User: The target is the bacterial ArsD repressor protein.

Target sequence: MSHVQIYDRAMCCSTGVCGPQVDETLPRFAADLDWLKQQGHRVDRFNLAQEPAEFAGNATVQQMLSEEGVECLPLVLVDGRIVSRSDYPSRENLALWTATKTQMKPMLPTADGGCCGGSSCC

Starting minibinder sequence: SRFMEMARKYLRMMERIRRMLRESPDYKRIAREGLRQIRDLMAEYFEDLSEEFIDELVLKHVLFMLKVARGEVDDRVFDRYMRKIRRLLRKFSQ

Modelled complex:
Amino acid sequence: MSHVQIYDRAMCCSTGVCGPQVDETLPRFAADLDWLKQQGHRVDRFNLAQEPAEFAGNATVQQMLSEEGVECLPLVLVDGRIVSRSDYPSRENLALWTATKTQMKPMLPTADGGCCGGSSCC
Amino acid sequence: SRFMEMARKYLRMMERIRRMLRESPDYKRIAREGLRQIRDLMAEYFEDLSEEFIDELVLKHVLFMLKVARGEVDDRVFDRYMRKIRRLLRKFSQ
């Protein structure tokens, strides 16, 4: 189990579904964070406008912000160490940084005592 | 304009913070209150402000409140911060 922290820019909502145009990156990232929670990791995501005190409360974050300004956001930390900046990383990278195995279940039919009945089932 | 309304409220907030710093040594409490106040101010005007402006103002405010909490802000430091803020406000007032 890892502690994953995301320090993000000001935005309308964390899912990225704000206003008339939808940026697919933010909904995908939100789903990836939910997936990390389902894997047993602690995930905390902070919005600069909604949780400014959390940005003040982390020395690693405050140093990065003072040196680089808002351009470094979003910041992703795993167990207190910055693993990503200025990017909403992929699920594969999140899994790597947390030592989480990614699993893809094949779309296989399940049948009692047998395999699928088609020629190239599955 | 809604931007100028927000700007006036922020400047009044900062004048209250300056007064509190002159009257009390409880710098950590003052900084925590200042962080709560910017959160509430941004929530009131969120839809009226660009994300770029919100990021810039809130970041500067957060870093300044850290200096406040550490007792590192006298009137000279405060005046320097306010000059940066007024420049930011002019930039986005269009």

Reply: The structures and binding effects are all predicted rather than measured, and they may be mistaken.

User: I only have budget for designs that improve binding. Does L66A with V77E qualify?

Reply: It doesn't; predicted binding goes down sharply. In the starting binder, our baseline, Leu66 on helix 3 rests against the target's Ala56 and Gln62, while Val77 on helix 4 makes no lasting contact. The mutant has no reliable bound arrangement. Alanine offers less surface, and glutamate might disturb the binder's own fold, but the two effects can't be separated here.

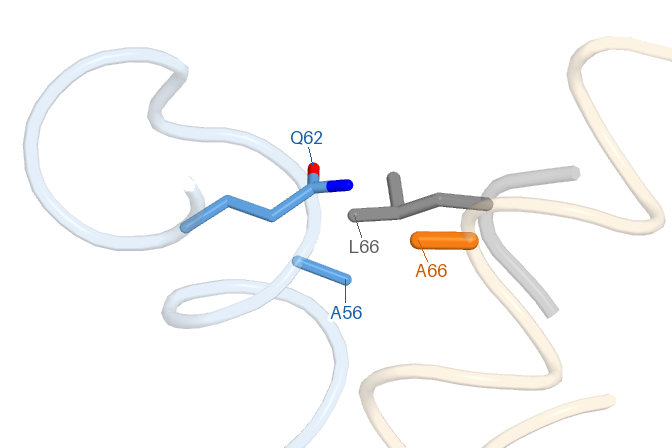
L66A near target Ala56 and Gln62, with the old side chain in gray, the new one in orange and target residues in blue. In every panel, a dashed line is a polar contact in that particular model; only those that persist from model to model count as bonds in the text.

User: Does R39Q with R70T impair binding to the target?

Reply: No; predicted binding is left about intact, and the baseline stays. On binder helix 2, Gln39 lies against the target's Gln50 and Pro52 as arginine does, and adds a hydrogen bond to the Gln50 backbone. On helix 3, Thr70 gives up only a glancing contact with target Gln62. Neither positive charge seems essential.

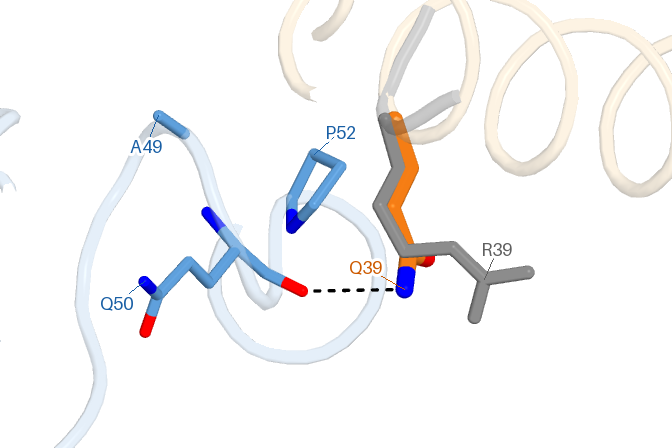
R39Q beside target Ala49, Gln50 and Pro52.

User: Which direction does binding move with I38F and V62W?

Reply: Steeply downward, in the prediction. The baseline's Ile38, on helix 2, touches target Pro52, and its Val62, on helix 3, nestles against Pro52, Phe55 and Ala56. With both enlarged to aromatics, no convincing complex emerges. The rings probably crowd a patch that compact side chains already fill.

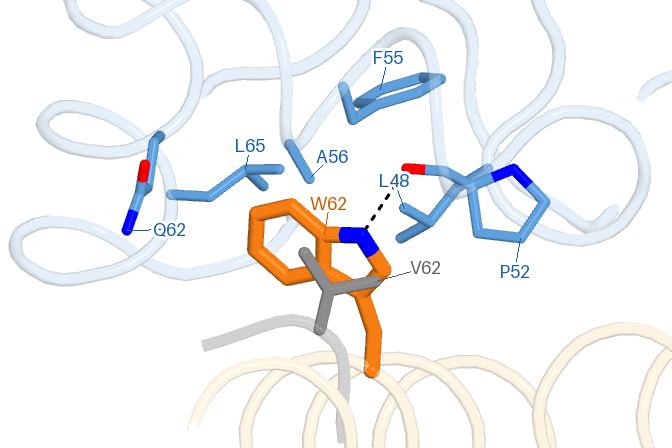
V62W among target residues including Pro52, Phe55 and Ala56.

User: Might the design with F46I and V62R be expected to bind more poorly?

Reply: Yes, much poorer binding is expected. Phe46 on binder helix 2 covers the target's Met11, Cys12 and Ala49, and binder Val62 meets a nonpolar stretch of target helix. The mutant can't be placed with confidence. Burying a long, charged arginine in place of valine is a plausible cause, though the change at 46 may contribute.

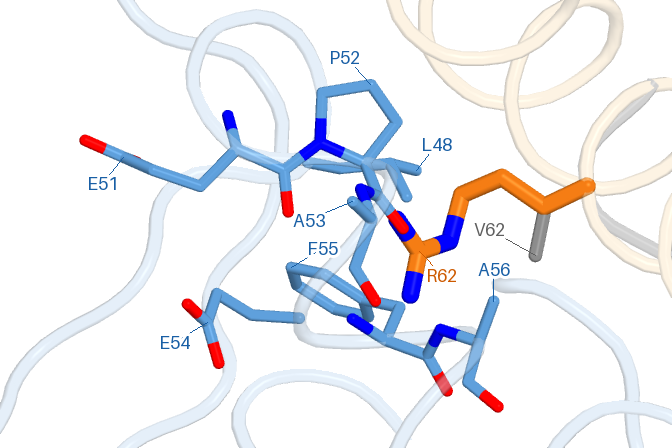
V62R overlaid on the baseline's pose, near target Leu48, Pro52, Phe55 and Ala56.

User: Does R39E with L63I earn a place in my budget?

Reply: It doesn't; computed binding falls a long way. Binder Glu39 still touches the target's Gln50 and Pro52, while position 63 on helix 3 shifts from target Ser66 to Leu65. Such modest changes don't explain the drop. The reversed charge, or a branched isoleucine less suited to a helix, could be involved.

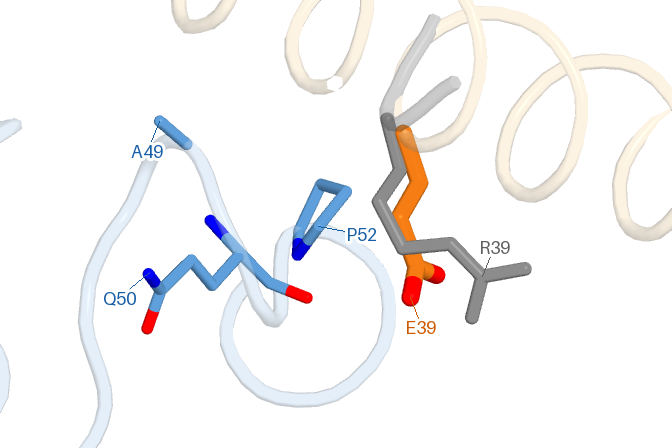
R39E beside target Ala49, Gln50 and Pro52.

User: Do L59I and L63Y impair binding?

Reply: Yes, predicted binding is badly impaired. Leu59 on binder helix 3 sits against the target's Leu65, Gly69 and Val70, and isoleucine trades the Gly69 contact for Leu48. Binder Tyr63 meets target Ser66 just as leucine does, so its ring reaches nothing new. Side-chain shape may matter here as well as hydrophobicity.

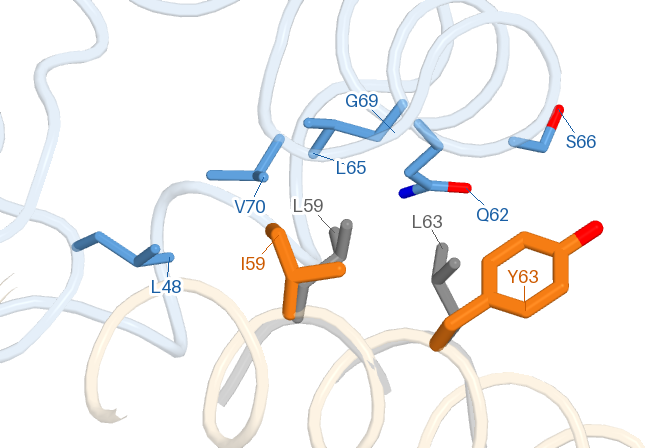
L59I and L63Y with target Leu48, Leu65, Ser66, Gly69 and Val70.

User: Which way does binding move with F46R and D55N?

Reply: Upward, by prediction, and both mutations enter the baseline. Binder Arg46 gives up phenylalanine's contacts with target Met11, Cys12 and Ala49. The binder's Glu51 now touches Met11 and hydrogen-bonds to the Cys12 backbone. On helix 3, Asn55 keeps aspartate's hydrogen bond to the target's Ala10 backbone and its contacts with Arg9 and Val70, while leaning on Ala10 instead of Leu48. A neutral amide may suit this loop better, but neither mutation can take sole credit.

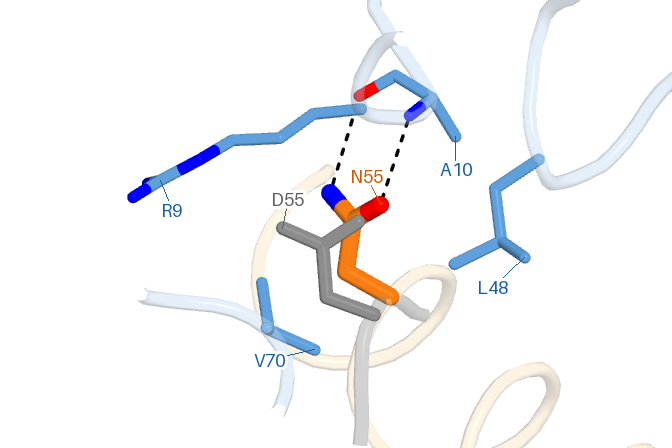
D55N with target Arg9, Ala10, Leu48 and Val70.

User: Might E51I with N55W bind more poorly than this new baseline?

Reply: Yes, far poorer binding is expected. The binder's Glu51 and Asn55, both on helix 3, hydrogen-bond to the backbone of the same target loop, and with them replaced the binder finds no dependable position. Isoleucine's side chain can't form such a bond, and tryptophan is probably too bulky for the space asparagine occupies.

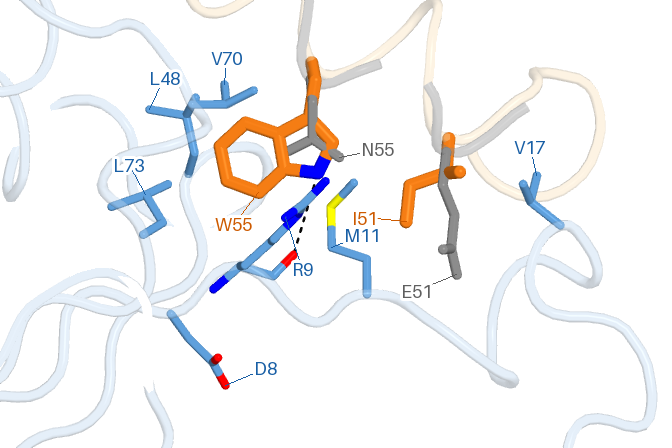
N55W and E51I amid target residues including Arg9, Met11, Leu48 and Val70.

User: Does L63W with L66M qualify as an improvement?

Reply: It doesn't; predicted binding goes down. The baseline's Leu63 lies against target Leu65 and Ser66, whereas tryptophan only grazes Gln62 and Ser66. Binder Met66 retains the contacts with target Ala56 and Gln62. That suggests a looser fit at 63, although the mutations aren't tested apart.

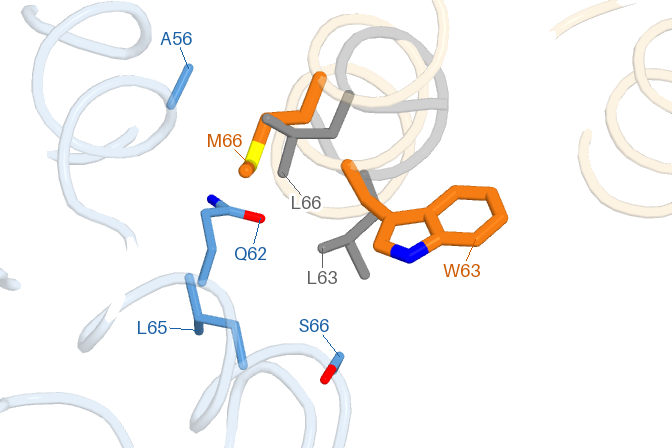
L66M and L63W with target Ala56, Gln62, Leu65 and Ser66.

User: Does R46K with N55E impair binding?

Reply: Yes, severely, according to the prediction. Neither arginine nor lysine at binder position 46 holds a steady contact. Glu55 keeps the bond to the target's Ala10 backbone and adds a salt bridge to Arg9. Elsewhere, however, binder Glu51 loses its bond to target Cys12, and binder Val62 and Leu63 part from target Ala56 and Ser66, respectively. The longer side chain may shift helix 3, costing more than the salt bridge returns.

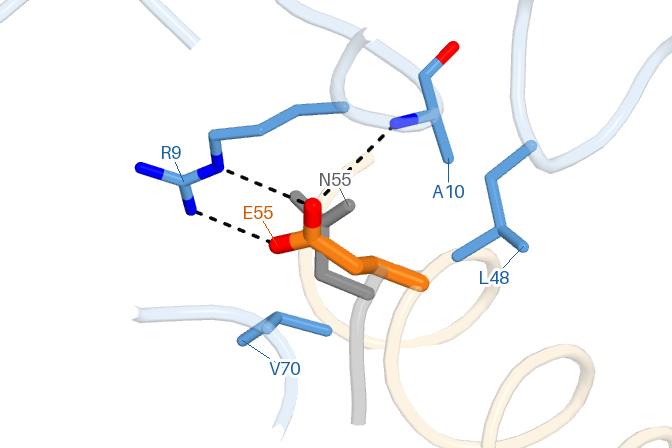
N55E with target Arg9, Ala10, Leu48 and Val70.

User: In which direction do L35P and R39A take binding?

Reply: Far downward, as modelled. On binder helix 2, Leu35 spans the target's Pro52, Ala53 and Ala56, and proline no longer reaches Ala56. Binder Ala39 keeps target Pro52 but loses Gln50. Besides thinning the interface, proline lacks the backbone NH that helical hydrogen bonding uses, so it may distort helix 2.

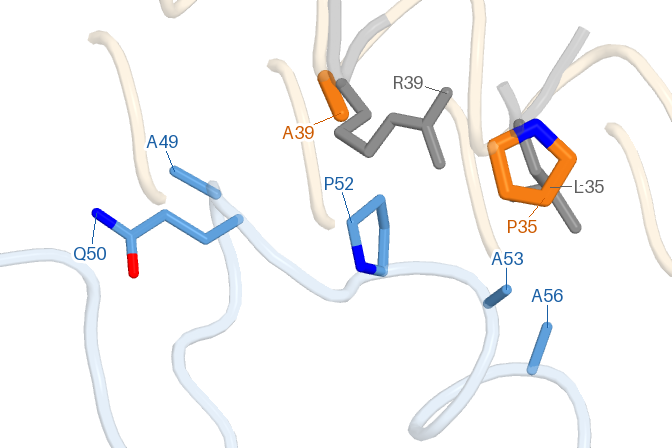
L35P and R39A facing target Gln50, Pro52, Ala53 and Ala56.

User: Should I expect L35R with V58K to bind more poorly?

Reply: Yes, a large loss is predicted. In the baseline, Leu35 covers the nonpolar patch around target Pro52, and Val58 on helix 3 meets target Leu48. The mutant yields no trustworthy complex. Both mutations put a positive charge against hydrocarbon, where shedding water would probably go uncompensated.

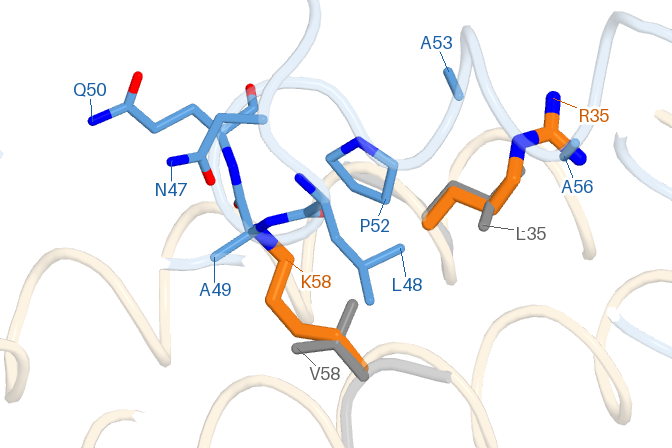
L35R and V58K overlaid on the baseline's pose, near target Leu48, Pro52, Ala53 and Ala56.

User: Is N55H with V62R worth my budget?

Reply: It isn't; predicted binding drops steeply. Binder Asn55 normally holds the target's Ala10 backbone, and Val62 touches target Pro52 and Ala56. The mutant's placement is too uncertain to read contacts from. This echoes the earlier design with V62R and points to a mismatched arginine, though histidine may also fit poorly.

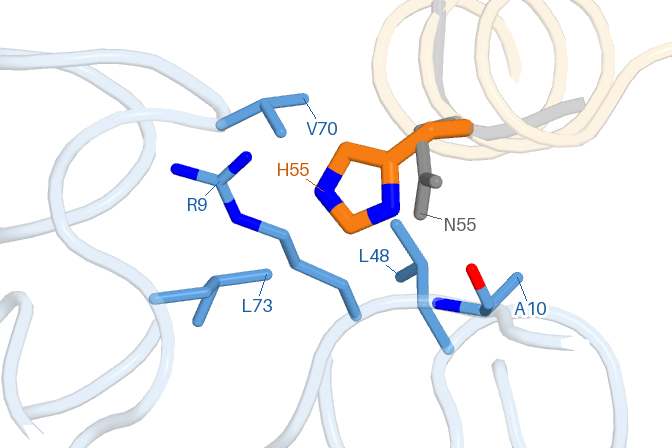
N55H overlaid on the baseline's pose, near target Arg9, Ala10, Leu48 and Val70.

User: Do N55S and L59F impair binding?

Reply: Yes, computed binding is heavily impaired. Binder Ser55 preserves the hydrogen bond to target Ala10 but loses the close fit against Arg9, Ala10 and Val70. Binder Phe59 touches the same target residues as leucine. The binder's Glu56 also ends up near the target's Glu71, a likely repulsion. Keeping the hydrogen bond is apparently not enough.

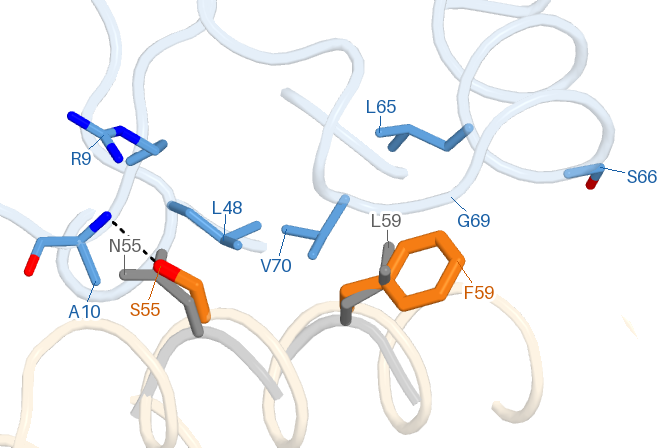
L59F and N55S with target Arg9, Ala10, Leu65, Gly69 and Val70.

User: Where does binding go with V58F and R70Q?

Reply: Sharply downward, in the prediction. Binder Phe58 extends beyond target Leu48 to Ala49 and Pro52, and binder Arg46 picks up target Cys12. But the binder's Leu35 loses target Ala56, its Ile38 loses Pro52, and its Gln70 lacks arginine's faint contact with Gln62. The ring may wedge part of helix 2 away from the target.

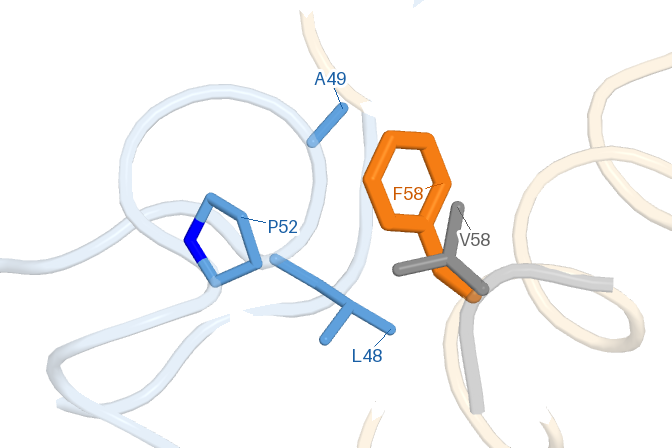
V58F against target Leu48, Ala49 and Pro52.

User: Might N55V with L63T be expected to bind more weakly?

Reply: Yes, much weaker binding is expected. The baseline's Asn55 bonds to the target's Ala10 backbone and its Leu63 meets target Leu65 and Ser66, whereas the mutant has no well-defined way of docking. Valine can't supply that bond, threonine has less reach than leucine, and both branch near the backbone, which may unsettle helix 3.

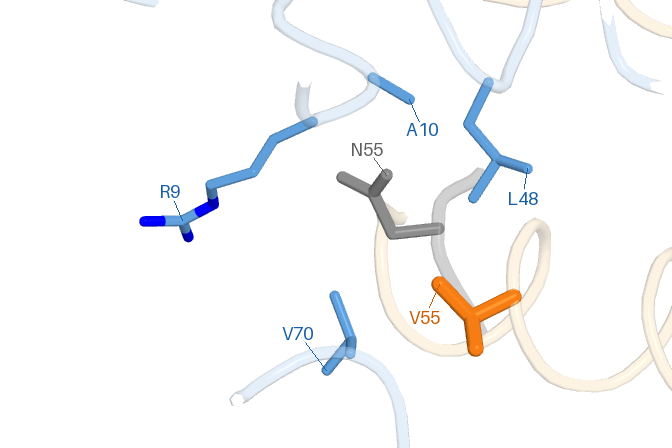
N55V with target Arg9, Ala10, Leu48 and Val70.

User: Does N55M with L63H qualify for the budget?

Reply: It doesn't; modelled binding goes far down. Binder Met55 touches the target's Arg9, Ala10, Leu48 and Val70 but makes no bond to the Ala10 backbone. Binder Glu51 also loses its bond to target Cys12, while gaining a salt bridge to Arg9 and contact with Ala10. Binder His63 keeps leucine's contacts and hydrogen-bonds to target Gln62. The additions seem not to make up for the lost backbone bonds.

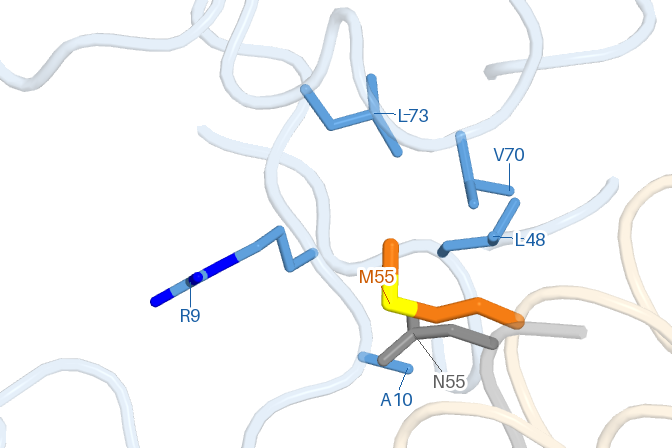
N55M with target Arg9, Ala10, Leu48, Val70 and Leu73.

User: Does R39I with N55E impair binding?

Reply: Yes, predicted binding suffers greatly. In the baseline, Arg39 lies along target Gln50 and Pro52, and Asn55 fits against target Arg9, Ala10 and Val70. No credible complex is available to show what replaces those contacts. Glutamate at 55 again accompanies a large loss, though isoleucine at 39 could share the responsibility.

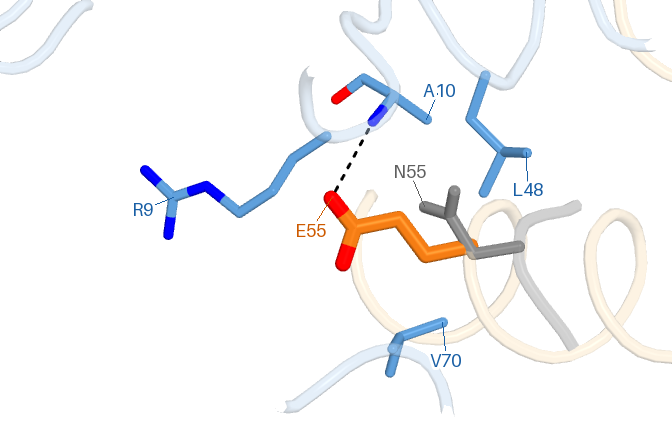
N55E beside target Arg9, Ala10, Leu48 and Val70.

User: Which direction does binding move with E51V and L66A?

Reply: Upward, by prediction, so this becomes the baseline. Binder Val51 loses the bond to target Cys12 but stays against Met11, a reasonable partner for a nonpolar side chain. Binder Ala66 lets go of target Ala56 and keeps Gln62, which binder Leu63 now touches too. The contacts don't fully explain the gain, and either mutation might drive it. The earlier loss with L66A may therefore owe more to V77E, although the baselines differ.

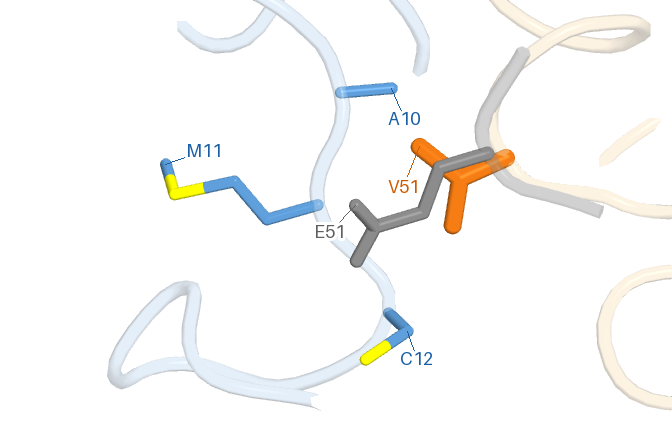
E51V beside target Ala10, Met11 and Cys12.

User: Which design is best overall, and what does this target want from a binder?

Reply: The best carries F46R, E51V, D55N and L66A. It is predicted to bind far better than the start, with a confidently modelled interface.

Its sequence: SRFMEMARKYLRMMERIRRMLRESPDYKRIAREGLRQIRDLMAEYREDLSVEFINELVLKHVLFMAKVARGEVDDRVFDRYMRKIRRLLRKFSQ

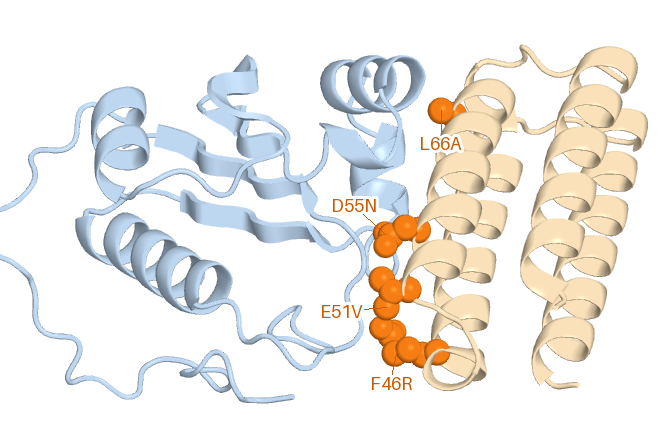
The whole final complex, with the target in pale blue, the binder in pale orange and side chains that differ from the start as orange spheres.

The predictions favor a center of aliphatic side chains that fit without crowding. The binder's Leu35, Ile38 and Val62 gather around target Pro52, its Val58 meets target Leu48, and its Leu59 and Leu63 cover the target surface around Leu65. Beside these, they favor asparagine at binder position 55, which combines close packing with a hydrogen bond to the target's Ala10 backbone.

The edges appear more forgiving. Binder position 39 accepts arginine or glutamine against target Gln50 and Pro52, position 51 accepts valine against Met11, and position 66 can be as small as alanine. Binder Arg70 hydrogen-bonds to target Gln62 in the best design, while position 46 needs no steady contact.

Because the mutations come in pairs, these preferences are inferences. They argue against aromatic bulk at binder positions 38, 58, 59, 62 and 63, positive charge at 35, 58 and 62, proline in helix 2, and replacing Asn55 with something larger, smaller or nonpolar. They also disfavor an added salt bridge or contact that comes at the expense of the existing fit.